# Side-chain replacements in a minibinder against RuvC

The binder covered a largely helical surface of the crossover junction endodeoxyribonuclease RuvC from Ruminiclostridium cellulolyticum. Methionine, leucine and isoleucine side chains offered nonpolar patches there, interspersed with polar groups and bordered by loops and strand residues.

Target sequence: MIIMGIDPGFAITGYGVVKYEGNKFSVLDYNAITTVASMKFSDRLLVLYNELEKLINKFRPDAISIEELFFNKNIKTALTVGHGRGVAVLAAAKSGIDIFEYTPLQVKQSVVGYGRAEKAQVQQMVKAILNLPAIPKPDDVADALAVAICHGNSHRMGALLGNDRF

Starting sequence of the 77-residue minibinder: MTLAKRLKRMTERKLAQAQEMAKGFPEEEALHGPFFDHIAGYLEKVDEQTDDPAVLRDLANMYVVLERFVNLLEKLQ

Predicted starting complex, target first:
Amino acid sequence: MIIMGIDPGFAITGYGVVKYEGNKFSVLDYNAITTVASMKFSDRLLVLYNELEKLINKFRPDAISIEELFFNKNIKTALTVGHGRGVAVLAAAKSGIDIFEYTPLQVKQSVVGYGRAEKAQVQQMVKAILNLPAIPKPDDVADALAVAICHGNSHRMGALLGNDRF
Amino acid sequence: MTLAKRLKRMTERKLAQAQEMAKGFPEEEALHGPFFDHIAGYLEKVDEQTDDPAVLRDLANMYVVLERFVNLLEKLQ
Repeated sequence: MIIMGIDPGFAITGYGVVKYEGNKFSVLDYNAITTVASMKFSDRLLVLYNELEKLINKFRPDAISIEELFFNKNIKTALTVGHGRGVAVLAAAKSGIDIFEYTPLQVKQSVVGYGRAEKAQVQQMVKAILNLPAIPKPDDVADALAVAICHGNSHRMGALLGNDRF
Repeated sequence: MTLAKRLKRMTERKLAQAQEMAKGFPEEEALHGPFFDHIAGYLEKVDEQTDDPAVLRDLANMYVVLERFVNLLEKLQ
């Protein structure tokens, strides 16, 4: 199963592509998509869409994994992240790829094993799980990989909970 | 046997396996020690007769994370 994780943003969108088999992960690609503030708003969204579509066509993921938004962010930040998120959802839908959403709590529980994990612990664990040479930067890339791992774990959990025959 | 009891027993066995294997990998043991302590404390208090979906998800999650950790250590051997 190929999973693409996305940490949507306006100036920076992180992505990570992983292969998941037998509760094991291997990384295929990870990076950030960036746009510059001097561009028109609509042109920035178009760049993001085109780059995501290119990545989806290249890797043909079975699932796209995205972190849920929380209402506690300030309104301006929530709106700018919302624009990037909307573009990511559109690109996935146009390509016929199923989208899965996870809370920050679910991501932490999946990656570290408990929900009160620090951000640094999540990043260390992403590096270890994927056998990366360094913790990915910017943080948006590490976050995208984390939500991809979360989907693989949730897929494995579904098998345990749905297959409750003794 | 309830699903909660089965998941608890599976998680207990996997935790013991993970802890024993981690002894051969001191850096990994140190990194995951807080996680092992968290699971042990949770398992001690879980009601085996529960059908609470949140508890069942917690047990399943702990098992999956432990299984992944064991798989990582097997690659390093």

All structures and outcomes were computed, and none was checked by experiment. In the starting model, the binder's second helix lay against target Gly113, Tyr114 and Met125. Its third helix ran from target Met157 and Leu161, past Asn153, toward Asn23 and Ile129. Each mutant was made from, and compared with, the best design so far, called the reference.

## p.Lys75Arg

The replacement p.Lys75Arg, near the end of the third helix, scored level with the starting design. Lysine had made no lasting contact, whereas arginine formed a hydrogen bond to the backbone of target Ala128. Binder Leu72 meanwhile shifted from target Ile129 to Ala128. The new bond brought no evident net benefit, and the replacement was not kept.

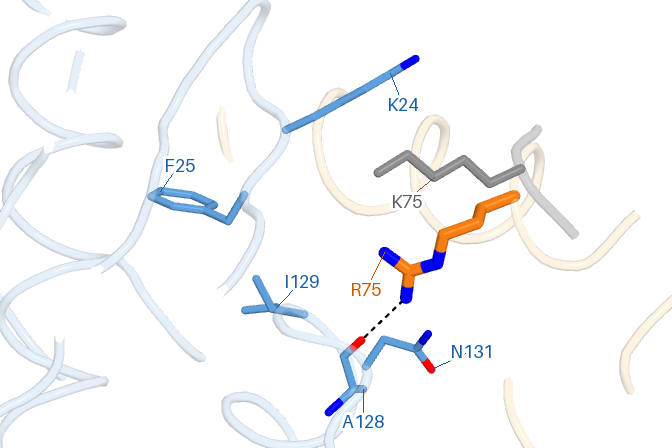
The p.Lys75Arg site is shown near target Ala128, Ile129 and Asn131, with the old side chain gray, the new one orange and target residues blue. These views use one predicted model apiece and draw its polar contacts as dashes; the text follows the consensus of the predictions, so the two can differ.

## p.Ala60Ser/p.Tyr63Thr/p.Arg68Pro

Together, p.Ala60Ser/p.Tyr63Thr/p.Arg68Pro were predicted to impair binding severely. On the reference's third helix, Ala60 had touched target Met157 and Leu161, and Tyr63 target Leu160. Arg68 had rested on target Phe25 and Ile129 while hydrogen bonding to Asn153 and the backbone of Ser110 and Val111. The mutant could not be placed reliably on the target. Proline, lacking an amide hydrogen, may have disrupted the helix, although its effect was not isolated.

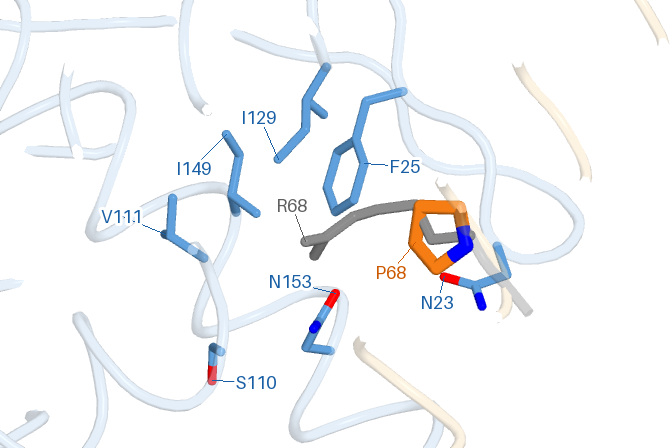
The replacement p.Arg68Pro is superimposed on the reference pose beside target Phe25, Ser110, Val111 and Asn153.

## p.Phe35Asn/p.Arg68Ala/p.Leu72Asp

The mutant p.Phe35Asn/p.Arg68Ala/p.Leu72Asp scored far below the reference. It removed the ring that had lain on target Gly113 and Tyr114, truncated the arginine, and put a carboxylate where leucine had met target Ile129. A charge is costly to bury against a nonpolar side chain, but without a dependable model of the complex this explanation remained conjecture.

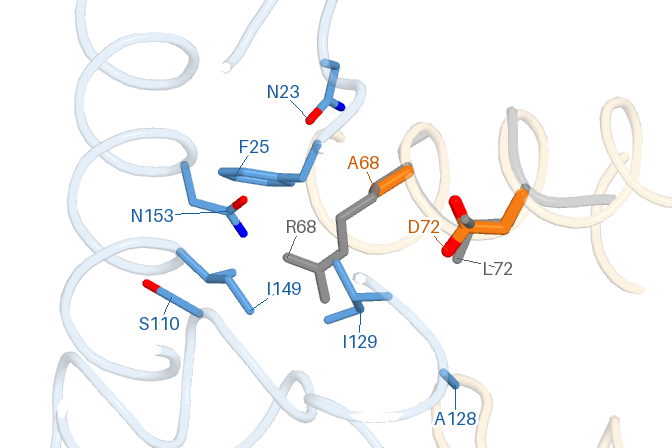
The replacements p.Arg68Ala/p.Leu72Asp are laid onto the reference pose near target Phe25, Ala128, Ile129 and Asn153.

## p.Phe35Ala

On its own, p.Phe35Ala in the second helix was predicted to improve binding. Phenylalanine had contacted target Gly113 and Tyr114, while alanine touched only Tyr114, so added contact could not explain the gain. The small side chain may have fitted more easily against this loop, and alanine also favors helical structure. This mutant became the reference.

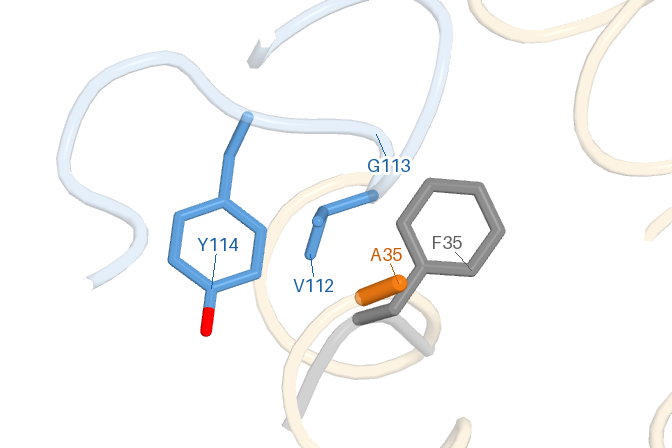
The p.Phe35Ala site is shown with target Val112, Gly113 and Tyr114.

## p.Arg68Asn

With p.Arg68Asn, predicted binding was essentially unchanged. Asparagine kept the hydrogen bond to target Asn153 but gave up arginine's contacts with Phe25, Ser110, Val111 and Ile129. Binder Val64 and Glu67 lost their bonds to target Asn23, while binder Phe69 and Leu72 gained contact with target Met125 and Ala128, respectively. That packing may have offset the losses. Arginine was thus replaceable here, although the reference retained it.

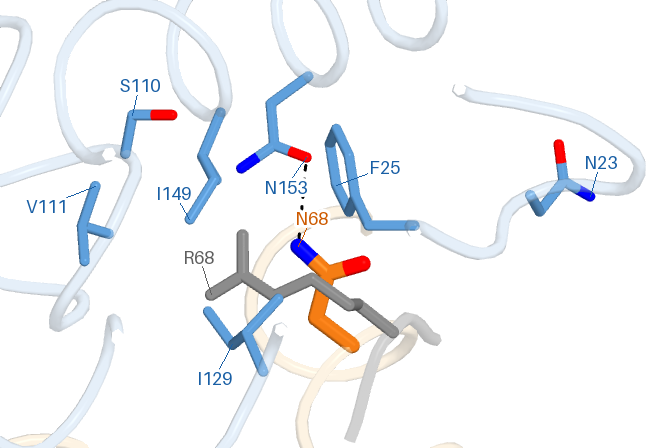
The p.Arg68Asn site appears among target Asn23, Phe25, Ser110, Ile129 and Asn153.

## p.Arg57Leu/p.Ala60Ile/p.Arg68Leu

The combination p.Arg57Leu/p.Ala60Ile/p.Arg68Leu scored far below the reference. Binder Arg57 had only grazed target Met157 and Leu161, against which Ala60 sat directly. Isoleucine may have crowded that patch, and leucine at position 68 could not supply the bond to target Asn153 that arginine and asparagine had both made. No trustworthy bound arrangement emerged to distinguish these possibilities.

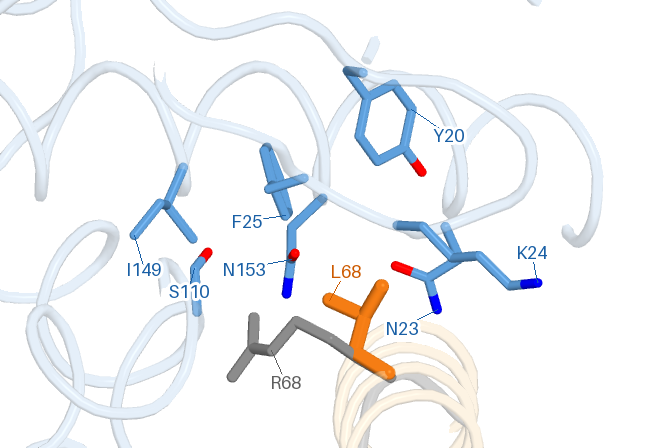
The replacement p.Arg68Leu is overlaid on the reference pose near target Asn23, Phe25 and Asn153.

## p.His32Phe/p.Leu72Ile/p.Lys75Arg

The mutant p.His32Phe/p.Leu72Ile/p.Lys75Arg scored above the reference. Phe32 lay on target Met125 as histidine had, offering a less polar ring to the thioether. Ile72 reached target Ala128 as well as Ile129. Arg75, replacing an unengaged lysine, hydrogen bonded to the backbone of both residues and touched target Asn131. Elsewhere, binder Leu31 gained contact with target Gln124, and Arg68 traded its bond to target Ser110 for bonds to Asn23.

Arg75 alone had been neutral in the starting design, so the gain plausibly involved the other replacements or their combination. All three joined Ala35 in the new reference.

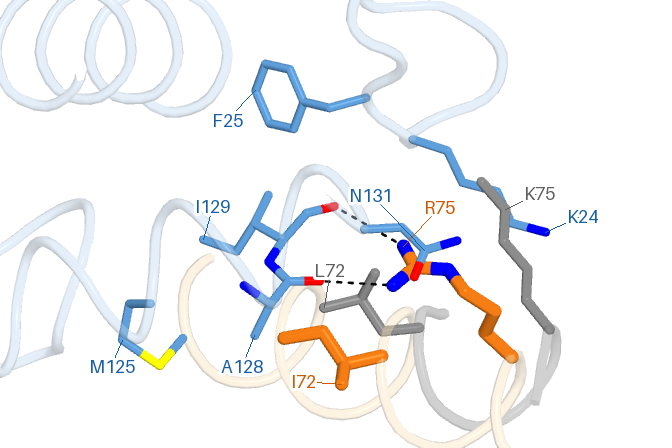
The replacements p.Leu72Ile/p.Lys75Arg are shown beside target Met125, Ala128, Ile129 and Asn131.

## p.Leu3Val/p.Glu67Ala/p.Phe69Asp

A large impairment of binding was predicted for p.Leu3Val/p.Glu67Ala/p.Phe69Asp. In the first helix, Val3 lost only leucine's marginal contact with target Leu160 and Leu161. Ala67 surrendered a hydrogen bond to target Asn23 and a salt bridge with Arg156, while Asp69 scarcely reached target Met125, on which phenylalanine had rested. The two third-helix changes seemed the likelier causes, though neither was tested alone.

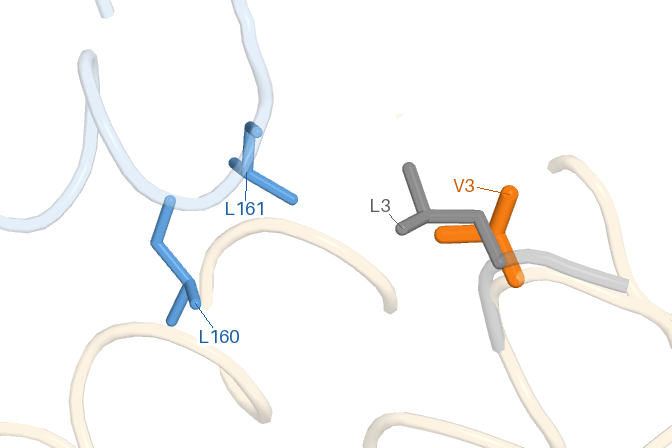
The p.Leu3Val site is shown with target Leu160 and Leu161.

## p.Arg57Lys

The replacement p.Arg57Lys scored about the same as the reference and was not carried forward. Lysine settled against target Met157, where arginine had brushed Met157 and Leu161. Both side chains carry a positive charge on a flexible stem, which probably made them interchangeable at this lightly engaged position.

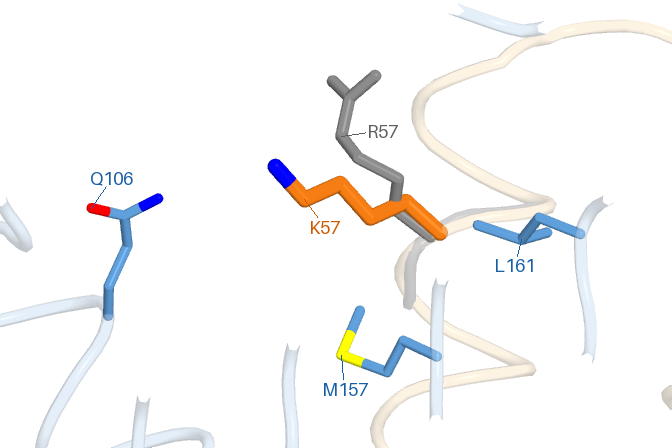
The p.Arg57Lys site appears beside target Gln106, Met157 and Leu161.

## p.Leu31Tyr/p.Phe32Ala/p.Ala35Tyr

In the second helix, p.Leu31Tyr/p.Phe32Ala/p.Ala35Tyr was predicted to impair binding greatly. Tyr31 kept contact with target Met125 and bonded to the backbone of Gln121, but Ala32 no longer reached Met125. Tyr35 covered target Gly113 and Tyr114, while binder Pro34 and His38 lost contact with Tyr114. A bulky ring at position 35 may have displaced the helix, consistent with the earlier preference for alanine over phenylalanine, but the loss of Phe32 could also have mattered.

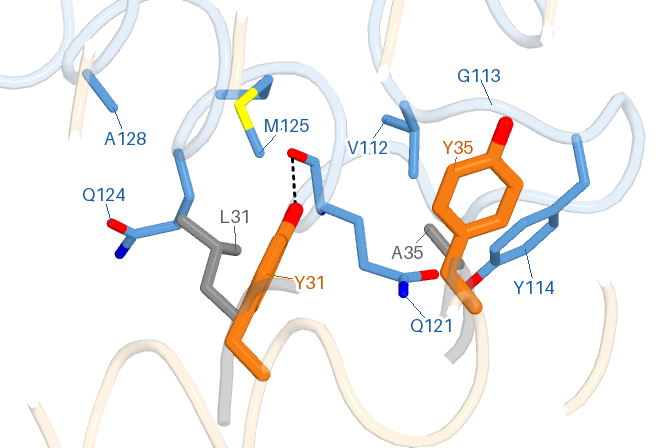
The replacements p.Leu31Tyr/p.Ala35Tyr are drawn with target Gly113, Tyr114, Gln121 and Met125.

## p.Asn61Thr/p.Glu67Val/p.Arg75Leu

The mutant p.Asn61Thr/p.Glu67Val/p.Arg75Leu scored far below the reference. Thr61 still touched target Met157 but lacked asparagine's bond to the backbone of Gln109. Val67 could not reproduce glutamate's polar links to target Asn23 and Arg156, and Leu75 lost the bonds to target Ala128 and Ile129. Removing polar anchors along the third helix probably contributed, as may the modest helix propensity of threonine and valine.

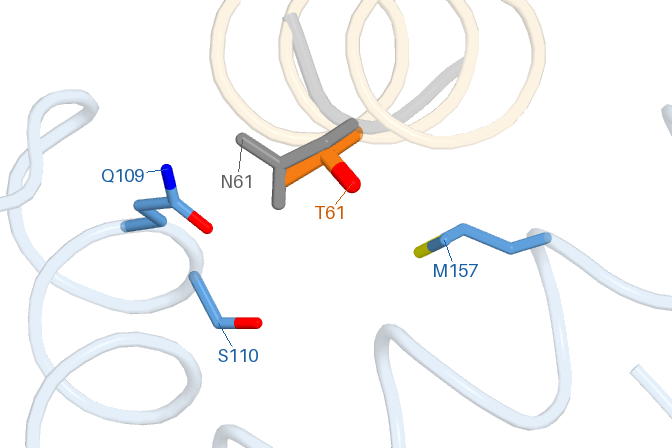
The p.Asn61Thr site is shown with target Gln109, Ser110 and Met157.

## p.His38Met

No appreciable change in binding was predicted for p.His38Met. Methionine leaned on target Tyr114 just as histidine had, suggesting that this contact did not require a ring. Binder Arg57 also gained contact with target Phe166, without evident benefit. The reference kept His38.

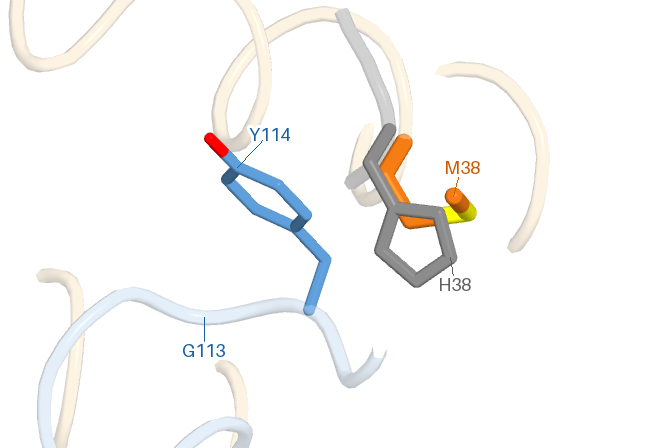
The p.His38Met site appears next to target Gly113 and Tyr114.

## p.Val65Asn

The single replacement p.Val65Asn was predicted to impair binding. Valine, midway along the third helix, had fitted against target Ser110 and Gly113. Asparagine kept the Gly113 contact and bonded to the backbone of target Gln109, but left Ser110, and binder Arg68 lost its packing against target Asn153. The new bond apparently did not repay the lost packing and the cost of drawing an amide out of water.

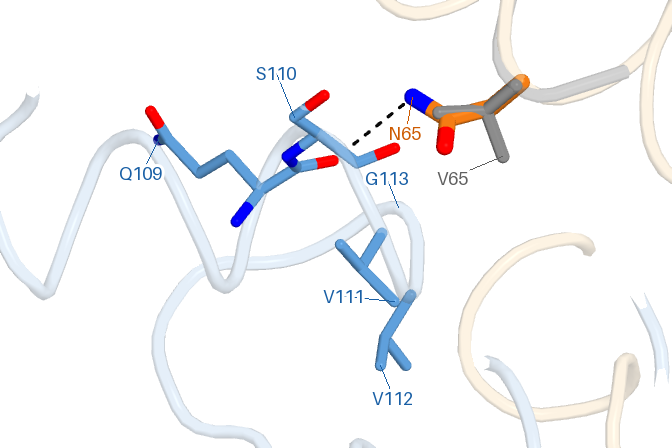
The p.Val65Asn site is drawn with target Gln109, Ser110 and Gly113.

## p.Leu31Phe/p.Ala35Glu/p.Asn61Asp

With p.Leu31Phe/p.Ala35Glu/p.Asn61Asp, the design scored below the reference. Phe31 added contact with target Gln121, Asp61 bonded to target Gln109 in place of the former backbone link, and binder Glu74 gained a salt bridge with target Lys24. However, Glu35 touched target Gly113 instead of Tyr114, from which binder Pro34 and His38 also parted. Poorer seating on that loop may have outweighed the additions.

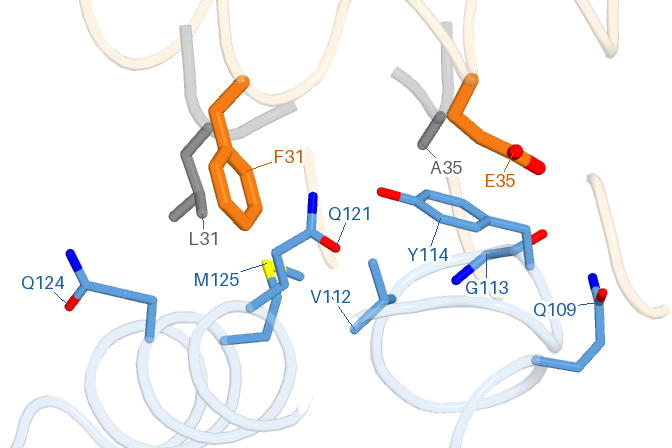
The replacements p.Leu31Phe/p.Ala35Glu are shown near target Gly113, Tyr114, Gln121, Gln124 and Met125.

## p.Asn61Trp/p.Val65Ser/p.Arg68Gln

The combination p.Asn61Trp/p.Val65Ser/p.Arg68Gln was predicted to impair binding. Trp61 spread over target Ser110, Asn153, Ser154 and Met157 but lost the bond to the Gln109 backbone. Ser65 bonded there instead, while forfeiting valine's packing. Gln68 retained contacts with target Asn23, Phe25 and Asn153, though not Ile129. The exchange of packing for a hydrogen bond at position 65 echoed p.Val65Asn, but the three effects could not be separated.

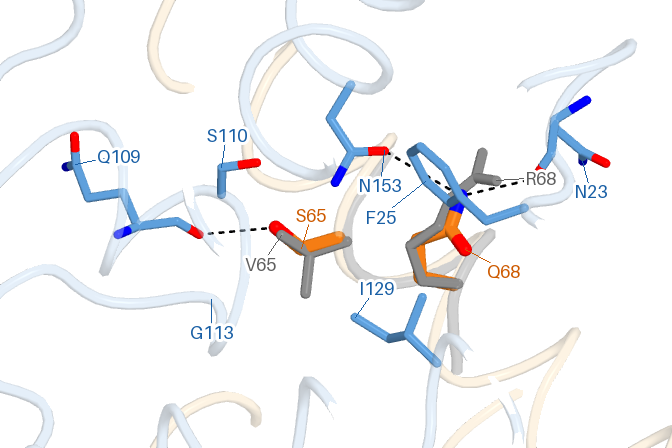
The replacements p.Val65Ser/p.Arg68Gln appear among target Asn23, Phe25, Gln109, Ser110 and Asn153.

## The resulting design and the target's preferences

The best design carried p.His32Phe/p.Phe35Ala/p.Leu72Ile/p.Lys75Arg. It scored far above the start, and its interface was predicted with confidence.

Final sequence: MTLAKRLKRMTERKLAQAQEMAKGFPEEEALFGPAFDHIAGYLEKVDEQTDDPAVLRDLANMYVVLERFVNILERLQ

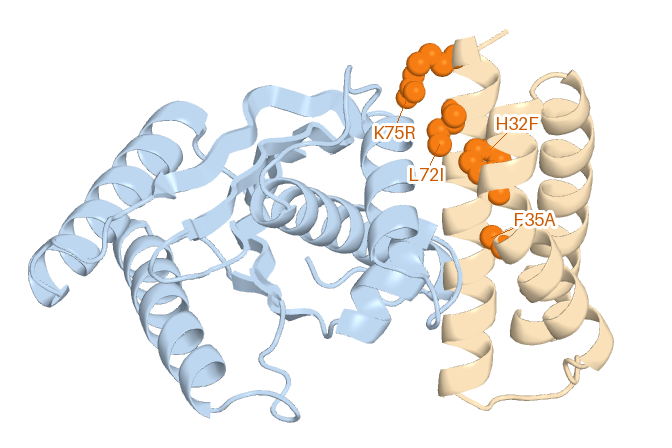
The whole final complex is shown with the target pale blue, the binder pale orange and the side chains that differ from the start as orange spheres.

On the binder's second helix, the predictions favored a small residue at position 35 against target Tyr114, with either histidine or methionine at 38. The best design covered target Met125 with nonpolar Leu31, Phe32 and Phe69, and target Ala128 and Ile129 with Ile72.

Along the third helix, the favored pattern combined compact nonpolar residues at 60, 64 and 65 with polar anchors: Asn61 to the target Gln109 backbone, Glu67 to target Asn23 and Arg156, and Arg75 to the backbone of target Ala128 and Ile129. Position 68 accepted arginine or asparagine, both bonding to target Asn153, and position 57 accepted arginine or lysine. Much of this pattern rested on modelled contacts and grouped replacements.

Single replacements argued most directly against phenylalanine at 35 and asparagine at 65. Less directly, the predictions disfavored proline within the third helix, acidic residues at 69 or 72, and the removal of several polar anchors at once.